# Reshaping a nanobody against a putative viral primase

The target is a putative primase from a viral metagenome, possibly just one domain of the protein. The site lies mainly on its strands, with adjoining loops and helices, and mixes hydrophobic, aromatic and polar side chains.

Target sequence: MTIMSDYKSIEVQERLAGRYDLRLISRNKNEVLYKCKCPFHKADNGALTLAVMFISDFVHCYQCNYTSDLDTFFERVTAILYSKQTKGAKP

Starting nanobody: QVQLQESGGGLVQAGGSLRLSCAASGRTSNISAMGWFRQAPGKEREFVAAINAGGDNTYDADSVKGRFAISRDNAKNTVYLQMNSLKPEDTAVYYCAALTVEYGDDDDIIELYWGQGTQVTVSS

Folding the sequences together gives this model.
Amino acid sequence: MTIMSDYKSIEVQERLAGRYDLRLISRNKNEVLYKCKCPFHKADNGALTLAVMFISDFVHCYQCNYTSDLDTFFERVTAILYSKQTKGAKP
Amino acid sequence: QVQLQESGGGLVQAGGSLRLSCAASGRTSNISAMGWFRQAPGKEREFVAAINAGGDNTYDADSVKGRFAISRDNAKNTVYLQMNSLKPEDTAVYYCAALTVEYGDDDDIIELYWGQGTQVTVSS
């Protein structure tokens, strides 16, 4: 069991946003919404189509239709970054 | 400007099944995804399952994987949550949610709409 992912904590939100290059769109009592470039498809012109909702625990790309909770999203993004490091990254 | 109406909640014995429905109305063409969330007394609301507008991508939370299945009827703008092998810890108010996207010139507008919830009670 992990307790490090308190998604309602502003500190956690900001740490994750820095690590995964999420852009803050809005923060209010009902939702904290970030967007990022979707890591699961190749977007034209670097469009930010993946919505990350920290209060609702909901992630959705409205272009490729990826959908998950936050734990799954961050797990999969980490796996993609690891794959790029071992496959195409130069030492 | 989306309205969501849940139905199908109730009292069921452990091991039993229920099917929840969520009918969407209003400007439903902007819906990009729909999902189910739940909130037990004294706990935070948690994600349960989601399905995209086309119905071809679904995701289930680990706590319900293999027991719950989300689906949708494309003709009716209705999503379903089939809940099998229910446990007392599944007792909660279940909320339907819809995520809408309106494409704009500078930024896209994303909204999340909620139903009023339906109670599911699983007795031991």
């Amino acid at each position: 069991m992990t307790i490090m992912s308190d998604y309602k904590s502003i500190e956690v939100q900001e740490r994750l946003a820095g690590r995964y290059d999420l852009r803050l769109i809005s923060r209010n009592k009902n939702e904290v919404l970030y967007k990022c470039k979707c890591p699961f498809h190749k977007a034209d012109n670097g469009a930010l189509t993946l919505a990350v909702m920290f209060i609702s625990d909901f992630v959705h790309c409205y272009q490729c239709n990826y959908t998950s909770d936050l734990d799954t999203f961050f797990e999969r993004v980490t796996a993609i970054l690891y794959s790029k490091q071992t496959k195409g990254a130069k030492p | 400007q989306v309205q969501l109406q849940e139905s199908g909640g109730g009292l069921v014995q452990a091991g039993g099944s229920l099917r929840l429905s969520c009918a969407a109305s209003g400007r439903t063409s902007n819906i990009s995804a729909m999902g189910w969330f739940r909130q037990a007394p004294g706990k935070e609301r948690e994600f349960v399952a989601a399905i995209n507008a086309g119905g071809d991508n679904t995701y289930d939370a680990d706590s319900v994987k293999g027991r719950f299945a989300i689906s949708r009827d494309n003709a009716k703008n209705t999503v379903y949550l089939q809940m099998n092998s229910l446990k007392p810890e599944d007792t909660a108010v279940y909320y339907c949610a819809a995520l809408t996207v309106e494409y704009g010139d500078d930024d896209d507008i994303i909204e999340l709409y909620w139903g009023q919830g339906t109670q599911v009670t699983v007795s031991s």

Residues are numbered sequentially along each chain, without an antibody numbering scheme. All structures, and all verdicts on whether binding rises, falls or holds, come from computation rather than measurement. Each candidate is built from and compared with the working design, the best so far.

## p.Ile110Val

Ile110, in the nanobody's CDR3, rests against target Leu33, Lys35 and Tyr62. With valine there, predicted binding is essentially unchanged, and the working design stays. Val110 reaches only target Tyr62, so the other contacts seem to contribute little here.

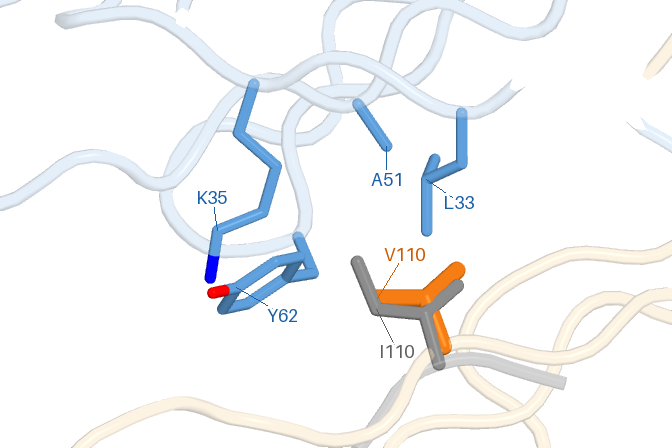
The p.Ile110Val replacement near target Leu33, Lys35 and Tyr62, with the old side chain gray, the new one orange and target residues blue. In every panel, a dashed line is a polar contact in that particular model; the text counts only contacts that most of the models share.

## p.Leu99Tyr and p.Tyr103Lys

In CDR3, Leu99 lies on target Met53, Phe58 and His60, while Tyr103 meets target Tyr62. This candidate is predicted to bind more weakly and is set aside. Tyr99 adds target Ala51 and Tyr62, but Lys103 finds no stable partner, and framework Phe47 loses target Asp69. Losing an aromatic contact or burying a hydroxyl could each be responsible.

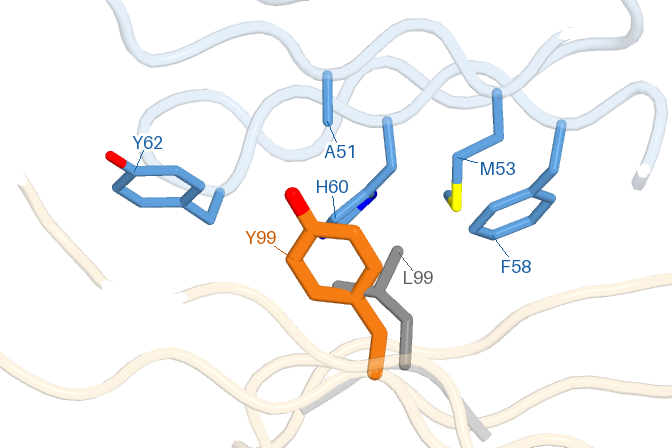
The p.Leu99Tyr replacement among target Ala51, Met53, Phe58, His60 and Tyr62.

## p.Leu99Phe

Here the nanobody's Leu99, on target Met53, Phe58 and His60, is replaced alone. The candidate is predicted to bind more tightly and becomes the working design. Phe99 keeps those partners and extends to target Ala51 and Tyr62. A broad, nonpolar ring probably covers this hydrophobic and aromatic patch more fully than leucine does.

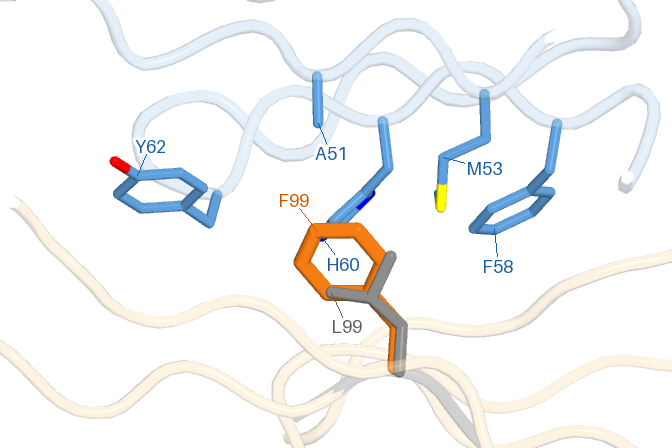
The p.Leu99Phe replacement among target Ala51, Met53, Phe58, His60 and Tyr62.

## p.Ala33Leu and p.Leu112His

Ala33 in CDR1 touches target His60, and Leu112 in CDR3 touches target Met53. Predicted binding is much weaker, so neither replacement is kept. Leu33 of the nanobody adds target Phe58, but His112 leaves Met53 and only grazes target Glu31. Crowding at position 33 or lost hydrophobic contact at 112 may explain the drop.

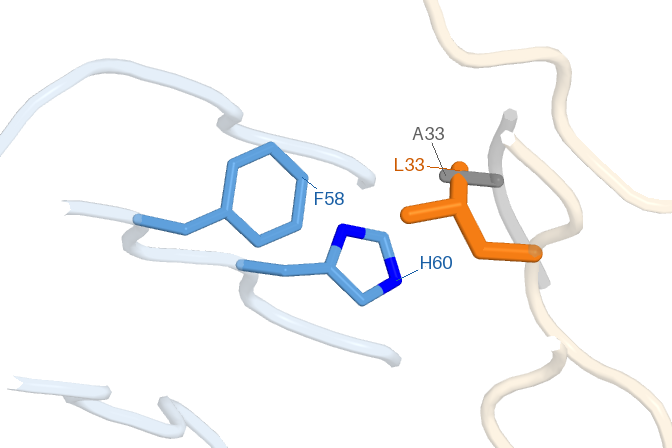
The p.Ala33Leu replacement beside target Phe58 and His60.

## p.Ser32His, p.Ile110Phe and p.Leu112Phe

Ser32 in CDR1 hydrogen-bonds to target His60. In CDR3, Ile110 meets target Leu33, Lys35 and Tyr62, and Leu112 meets target Met53. The candidate is predicted to bind far more weakly and is dropped. It cannot be placed reliably on the target, so contacts offer no explanation, though the added rings may be too bulky together.

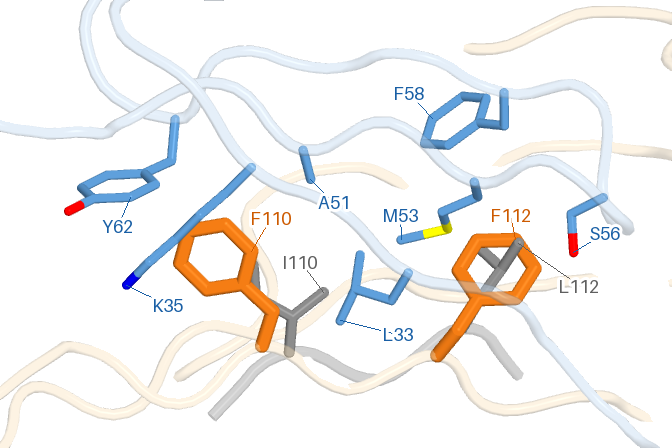
The p.Ile110Phe and p.Leu112Phe replacements with target Leu33, Lys35, Met53, Phe58 and Tyr62.

## p.Asn52Tyr

Asn52 in CDR2 sits against target Asn65. Tyrosine here is predicted to bind more weakly and is not retained. Tyr52 adds target His60 and Thr67, hydrogen-bonding to the latter. However, the nanobody's Phe99 loses target Phe58, and its Tyr59 loses a hydrogen bond to target Thr72. The large ring may win local contacts by disturbing the wider fit.

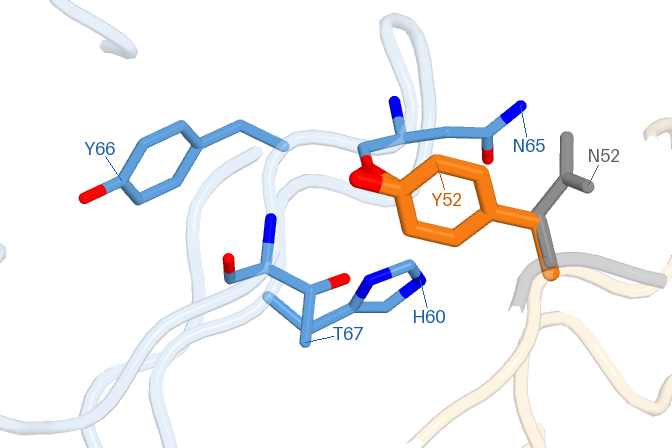
The p.Asn52Tyr replacement near target His60, Asn65 and Thr67.

## p.Ser32Ala

This replacement removes the CDR1 hydroxyl at Ser32, a residue that hydrogen-bonds to target His60. Predicted binding weakens, and serine stays. Ala32 merely brushes target Tyr62, while the nanobody's Tyr59 shifts toward target Asn65 and Tyr66. The bond to His60 likely helps hold the nanobody in register.

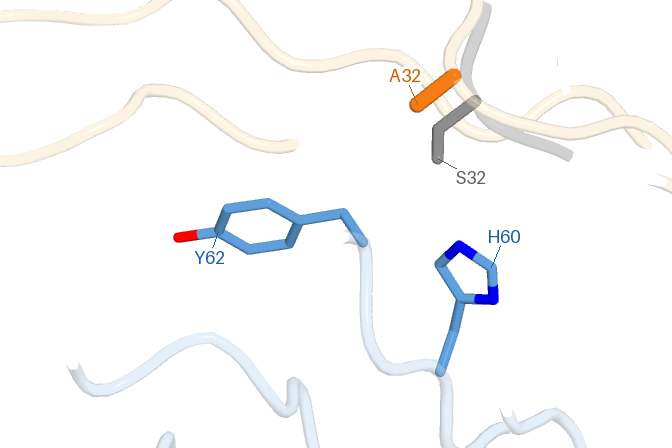
The p.Ser32Ala replacement near target His60 and Tyr62.

## p.Asn52His and p.Phe99Leu

The nanobody's Asn52 touches target Asn65, and its Phe99 spans target Ala51, Met53, Phe58, His60 and Tyr62. Together these replacements are predicted to bind much more weakly, and both are discarded. His52 gains a hydrogen bond to target Asn65, but Leu99 retains only Met53 and His60. Undoing the earlier phenylalanine gain probably accounts for part of the loss.

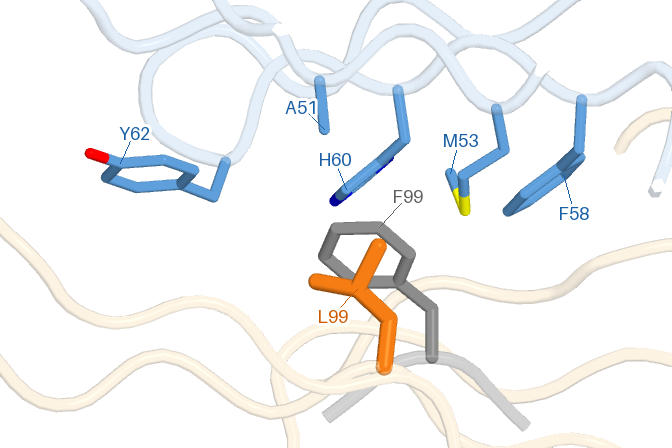
The p.Phe99Leu replacement among target Ala51, Met53, Phe58, His60 and Tyr62.

## p.Ser32Tyr and p.Asn52Ser

Ser32 in CDR1 bonds to target His60, and Asn52 in CDR2 contacts target Asn65. Modelled binding falls sharply, leaving the working design in place. No dependable binding arrangement emerges. Losing serine at 32 is a plausible cause, given the alanine result, but the effects cannot be separated.

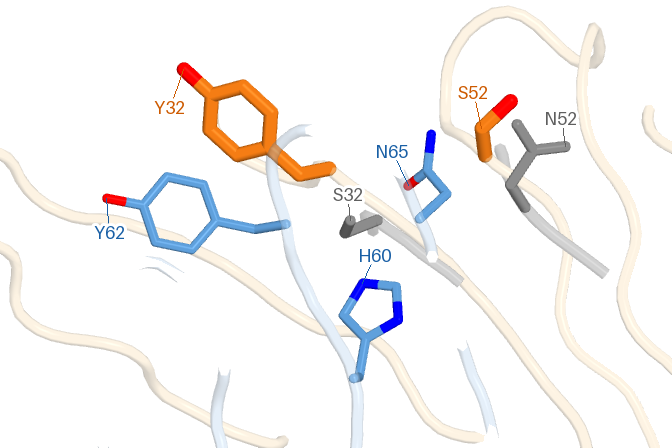
The p.Ser32Tyr and p.Asn52Ser replacements with target His60, Tyr62 and Asn65.

## p.Tyr59Phe, p.Glu102Asp and p.Ile110Val

Tyr59 in CDR2 lies along target Thr67 and Ser68 and hydrogen-bonds to Thr72. In CDR3, Glu102 has no lasting target contact, while Ile110 touches target Leu33, Lys35 and Tyr62. The combination is predicted to bind more tightly, and all three replacements enter the working design.

Phe59 rests on target Thr67, Ser68 and Thr72, Val110 keeps isoleucine's partners, and Asp102 still has none. The nanobody's Asp108 gains a backbone hydrogen bond to target Lys35. CDR3 may be settling more favorably, but no single replacement can take the credit.

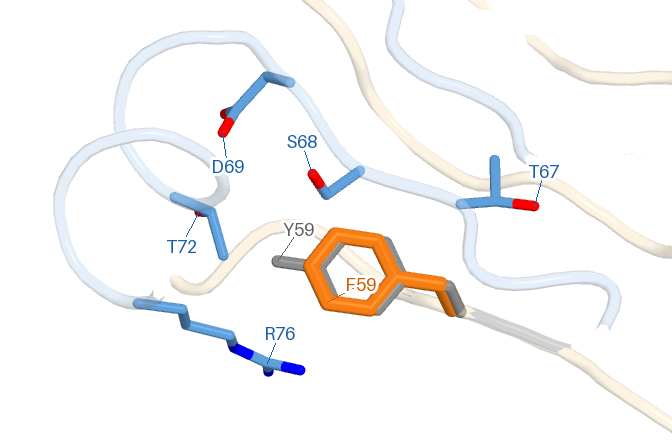
The p.Tyr59Phe replacement near target Thr67, Ser68 and Thr72.

## p.Asp108Tyr

Asp108 in CDR3 makes that backbone bond to target Lys35, and both touches and hydrogen-bonds to target Tyr62. With tyrosine, the nanobody is predicted to bind more weakly, so aspartate remains. Tyr108 keeps the backbone bond and still touches Tyr62 but no longer bonds to it, and the nanobody's Tyr103 loses Tyr62 too. A compact hydrogen-bond acceptor seems to suit this spot better than another ring.

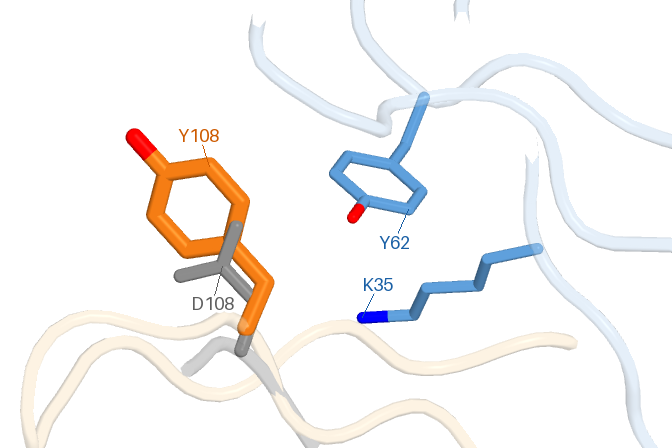
The p.Asp108Tyr replacement beside target Lys35 and Tyr62.

## p.Phe99Tyr and p.Tyr103Thr

In CDR3, Phe99 covers the patch around target Met53, Phe58 and His60, and both it and Tyr103 touch target Tyr62. Much weaker binding is predicted, and the pair is rejected. Tyr99 loses Tyr62, Thr103 holds no steady contact, and the nanobody's Val110 loses target Lys35 and Tyr62. The loop's hold on Tyr62 appears to loosen, through either replacement or both.

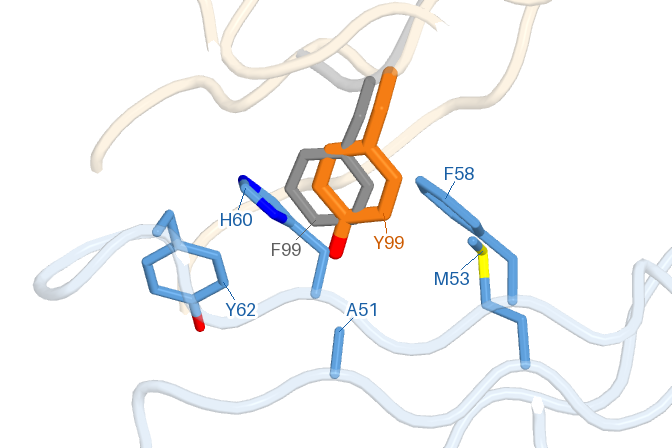
The p.Phe99Tyr replacement among target Ala51, Met53, Phe58, His60 and Tyr62.

## p.Ala33Asp, p.Asn52Leu and p.Asp108Gln

The nanobody's Ala33 touches target His60, its Asn52 touches target Asn65, and its Asp108 bonds to target Lys35 and Tyr62. This candidate is predicted to bind far more weakly and goes no further. Its position on the target is uncertain. With polarity or charge altered in every CDR, the cause cannot be traced.

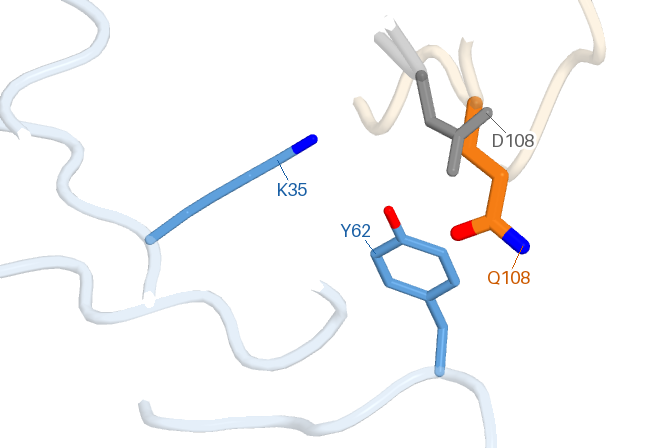
The p.Asp108Gln replacement near target Lys35 and Tyr62, with the candidate laid onto the earlier design's pose.

## p.Phe59Tyr

Phe59 in CDR2 lies on target Thr67, Ser68 and Thr72, and this replacement restores its hydroxyl. Predicted binding stays about level, so phenylalanine is kept. Tyr59 preserves those contacts and regains the hydrogen bond to target Thr72. That bond may only repay the cost of taking the hydroxyl out of water. The earlier gain therefore probably owes little to p.Tyr59Phe.

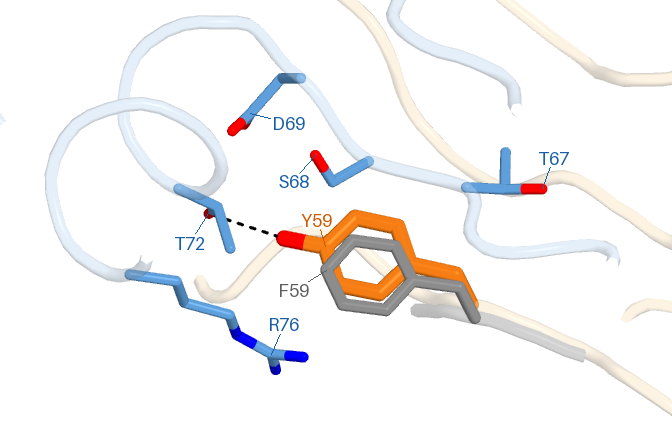
The p.Phe59Tyr replacement near target Thr67, Ser68 and Thr72.

## p.Phe59Tyr, p.Val101Gly and p.Val110Met

The nanobody's Phe59 meets target Thr67, Ser68 and Thr72. Its Val101 and Val110 both touch target Tyr62, with Val110 also reaching Leu33 and Lys35. Predicted binding drops steeply, and the candidate, which lacks a trustworthy modelled complex, is abandoned. Since p.Phe59Tyr alone is neutral, suspicion falls on CDR3: glycine may loosen the loop, or methionine may crowd it.

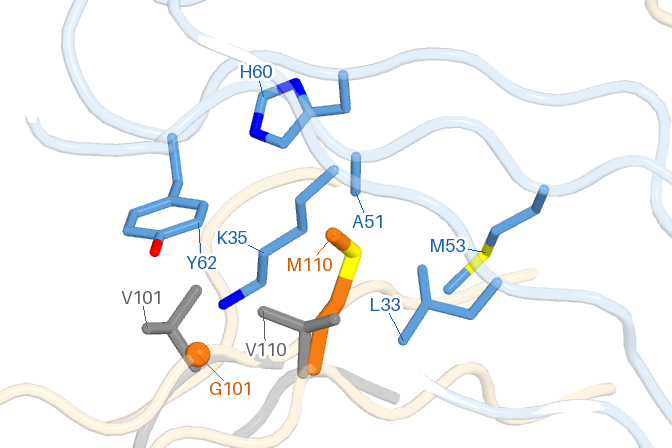
The p.Val110Met and p.Val101Gly replacements near target Leu33, Lys35 and Tyr62, with the candidate laid onto the earlier design's pose.

## p.Ala33Tyr, p.Asn57His and p.Leu112Phe

Ala33 in CDR1 touches target His60, Asn57 in CDR2 touches target Asn65, and Leu112 in CDR3 touches target Met53 and Phe58. The nanobody is now predicted to bind much more weakly, and nothing is carried forward.

Tyr33 keeps His60, His57 only skims Asn65 and Thr67, and Phe112 trades Phe58 for target Glu31. The nanobody's Phe99 also loses target Phe58, and its Asn52 loses Asn65. Added bulk may shift the whole binder, a cost that a new salt bridge from its Asp107 to target Arg23 does not offset.

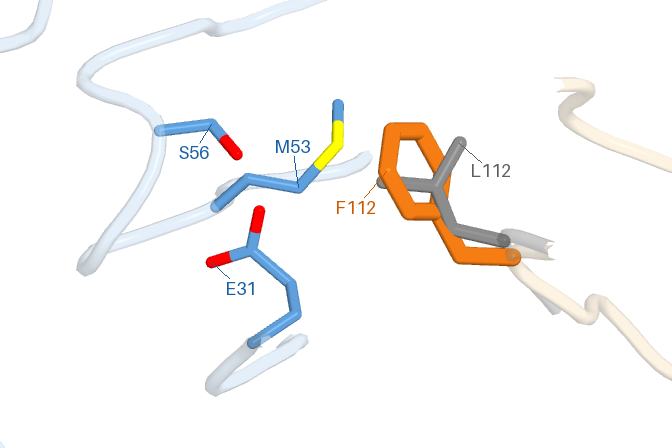
The p.Leu112Phe replacement near target Glu31, Met53 and Ser56, with the old binder laid onto the new pose.

## p.Ser32Tyr and p.Phe59Tyr

Ser32 in CDR1 bonds to target His60, while Phe59 in CDR2 contacts target Thr67, Ser68 and Thr72. The pair is predicted to bind far more weakly and is not adopted. Tyr32 touches target Tyr62 instead of bonding to His60, Tyr59 keeps only Thr67, and the nanobody's Asp108 and Val110 lose target Lys35. Because p.Phe59Tyr is tolerated alone, the bulky ring at 32 is the likely cause.

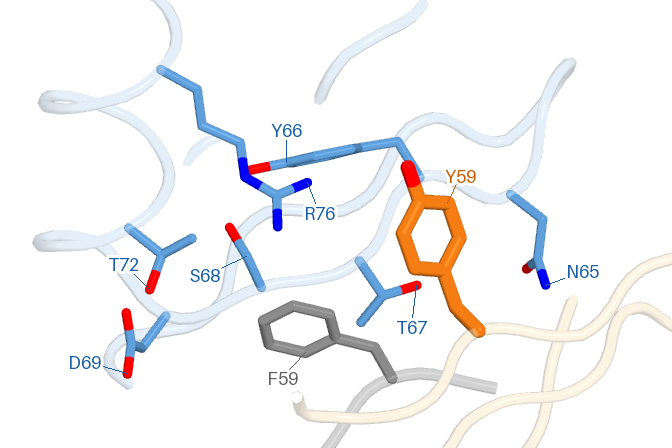
The p.Phe59Tyr replacement with target Thr67, Ser68, Thr72 and their neighbors.

## p.Phe99Tyr and p.Val101Leu

In CDR3, Phe99 spans target Ala51, Met53, Phe58, His60 and Tyr62, and Val101 adjoins Tyr62. A large loss of binding is predicted, so the working design stands. The candidate has no reliable placement to explain why. Every candidate with Tyr99 has fared worse, hinting that its hydroxyl is unwelcome, although it always comes with another replacement.

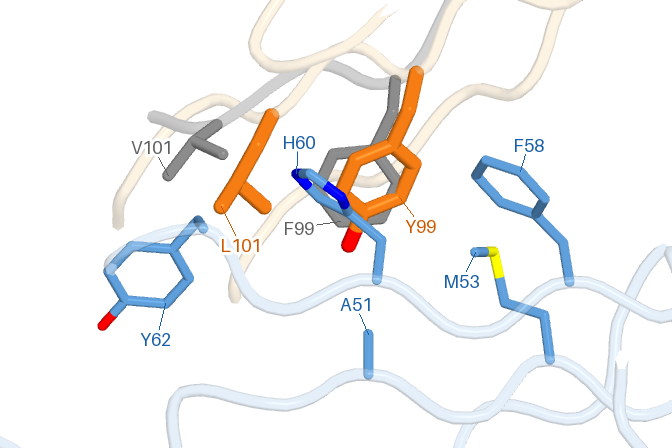
The p.Phe99Tyr and p.Val101Leu replacements among target Ala51, Met53, Phe58, His60 and Tyr62.

## p.Asn52Asp and p.Asn57Tyr

Asn52 and Asn57, both in CDR2, touch target Asn65. This candidate is predicted to bind more tightly and becomes the working design. Asp52 keeps its size and adds a hydrogen bond to target Asn65, while Tyr57 stretches along Asn65, Tyr66 and Thr67. A compact acceptor beside a flat ring plausibly suits this strand, though their separate contributions are unknown.

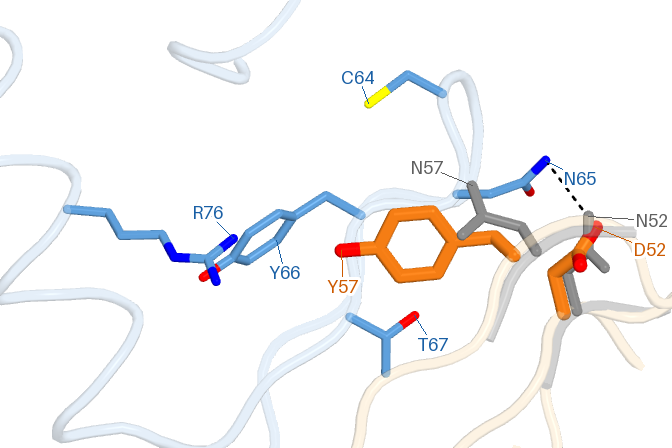
The p.Asn57Tyr and p.Asn52Asp replacements near target Asn65, Tyr66 and Thr67.

## The resulting design and what the target favors

The best design overall carries p.Asn52Asp, p.Asn57Tyr, p.Tyr59Phe, p.Leu99Phe, p.Glu102Asp and p.Ile110Val. It is predicted to bind far more tightly than the starting nanobody, with a confidently modelled interface.

Final nanobody: QVQLQESGGGLVQAGGSLRLSCAASGRTSNISAMGWFRQAPGKEREFVAAIDAGGDYTFDADSVKGRFAISRDNAKNTVYLQMNSLKPEDTAVYYCAAFTVDYGDDDDIVELYWGQGTQVTVSS

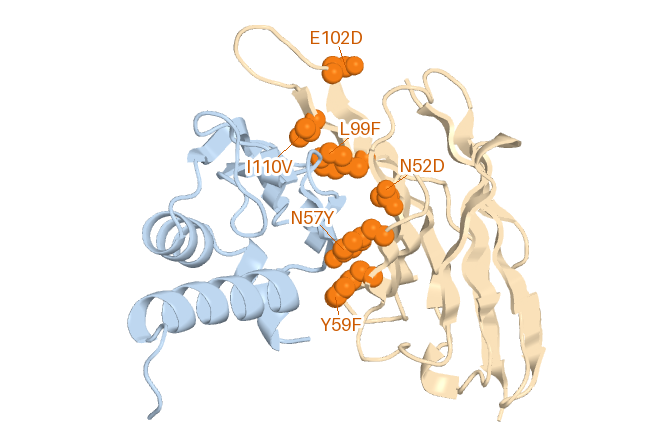
The whole final complex, with the target pale blue, the binder pale orange and side chains that differ from the start as orange spheres.

The predictions favor phenylalanine at nanobody position 99, covering target Ala51, Met53, Phe58, His60 and Tyr62. This is the only gain traced to a single replacement. Around target Tyr62, they favor keeping the nanobody's Val101, Tyr103 and hydrogen-bonding Asp108, with valine or isoleucine at 110. Beside target His60, the nanobody's small, polar Ser32 is preferred.

Along target Asn65 to Thr72, the predictions favor nanobody Asp52 paired with Tyr57, and either phenylalanine or tyrosine at 59. The framework's Phe37 and Phe47 on target Phe58, and its Glu44 salt bridge to target Lys8, appear in both the starting and final designs but are untested.

The predictions argue against tyrosine at nanobody positions 32, 52 and 108, and against removing the hydroxyl at 32. Larger residues at 33, rings at 112 and tyrosine at 99 also look unfavorable, though only combinations support this. On this target, new contacts appear to help only when the surrounding fit survives.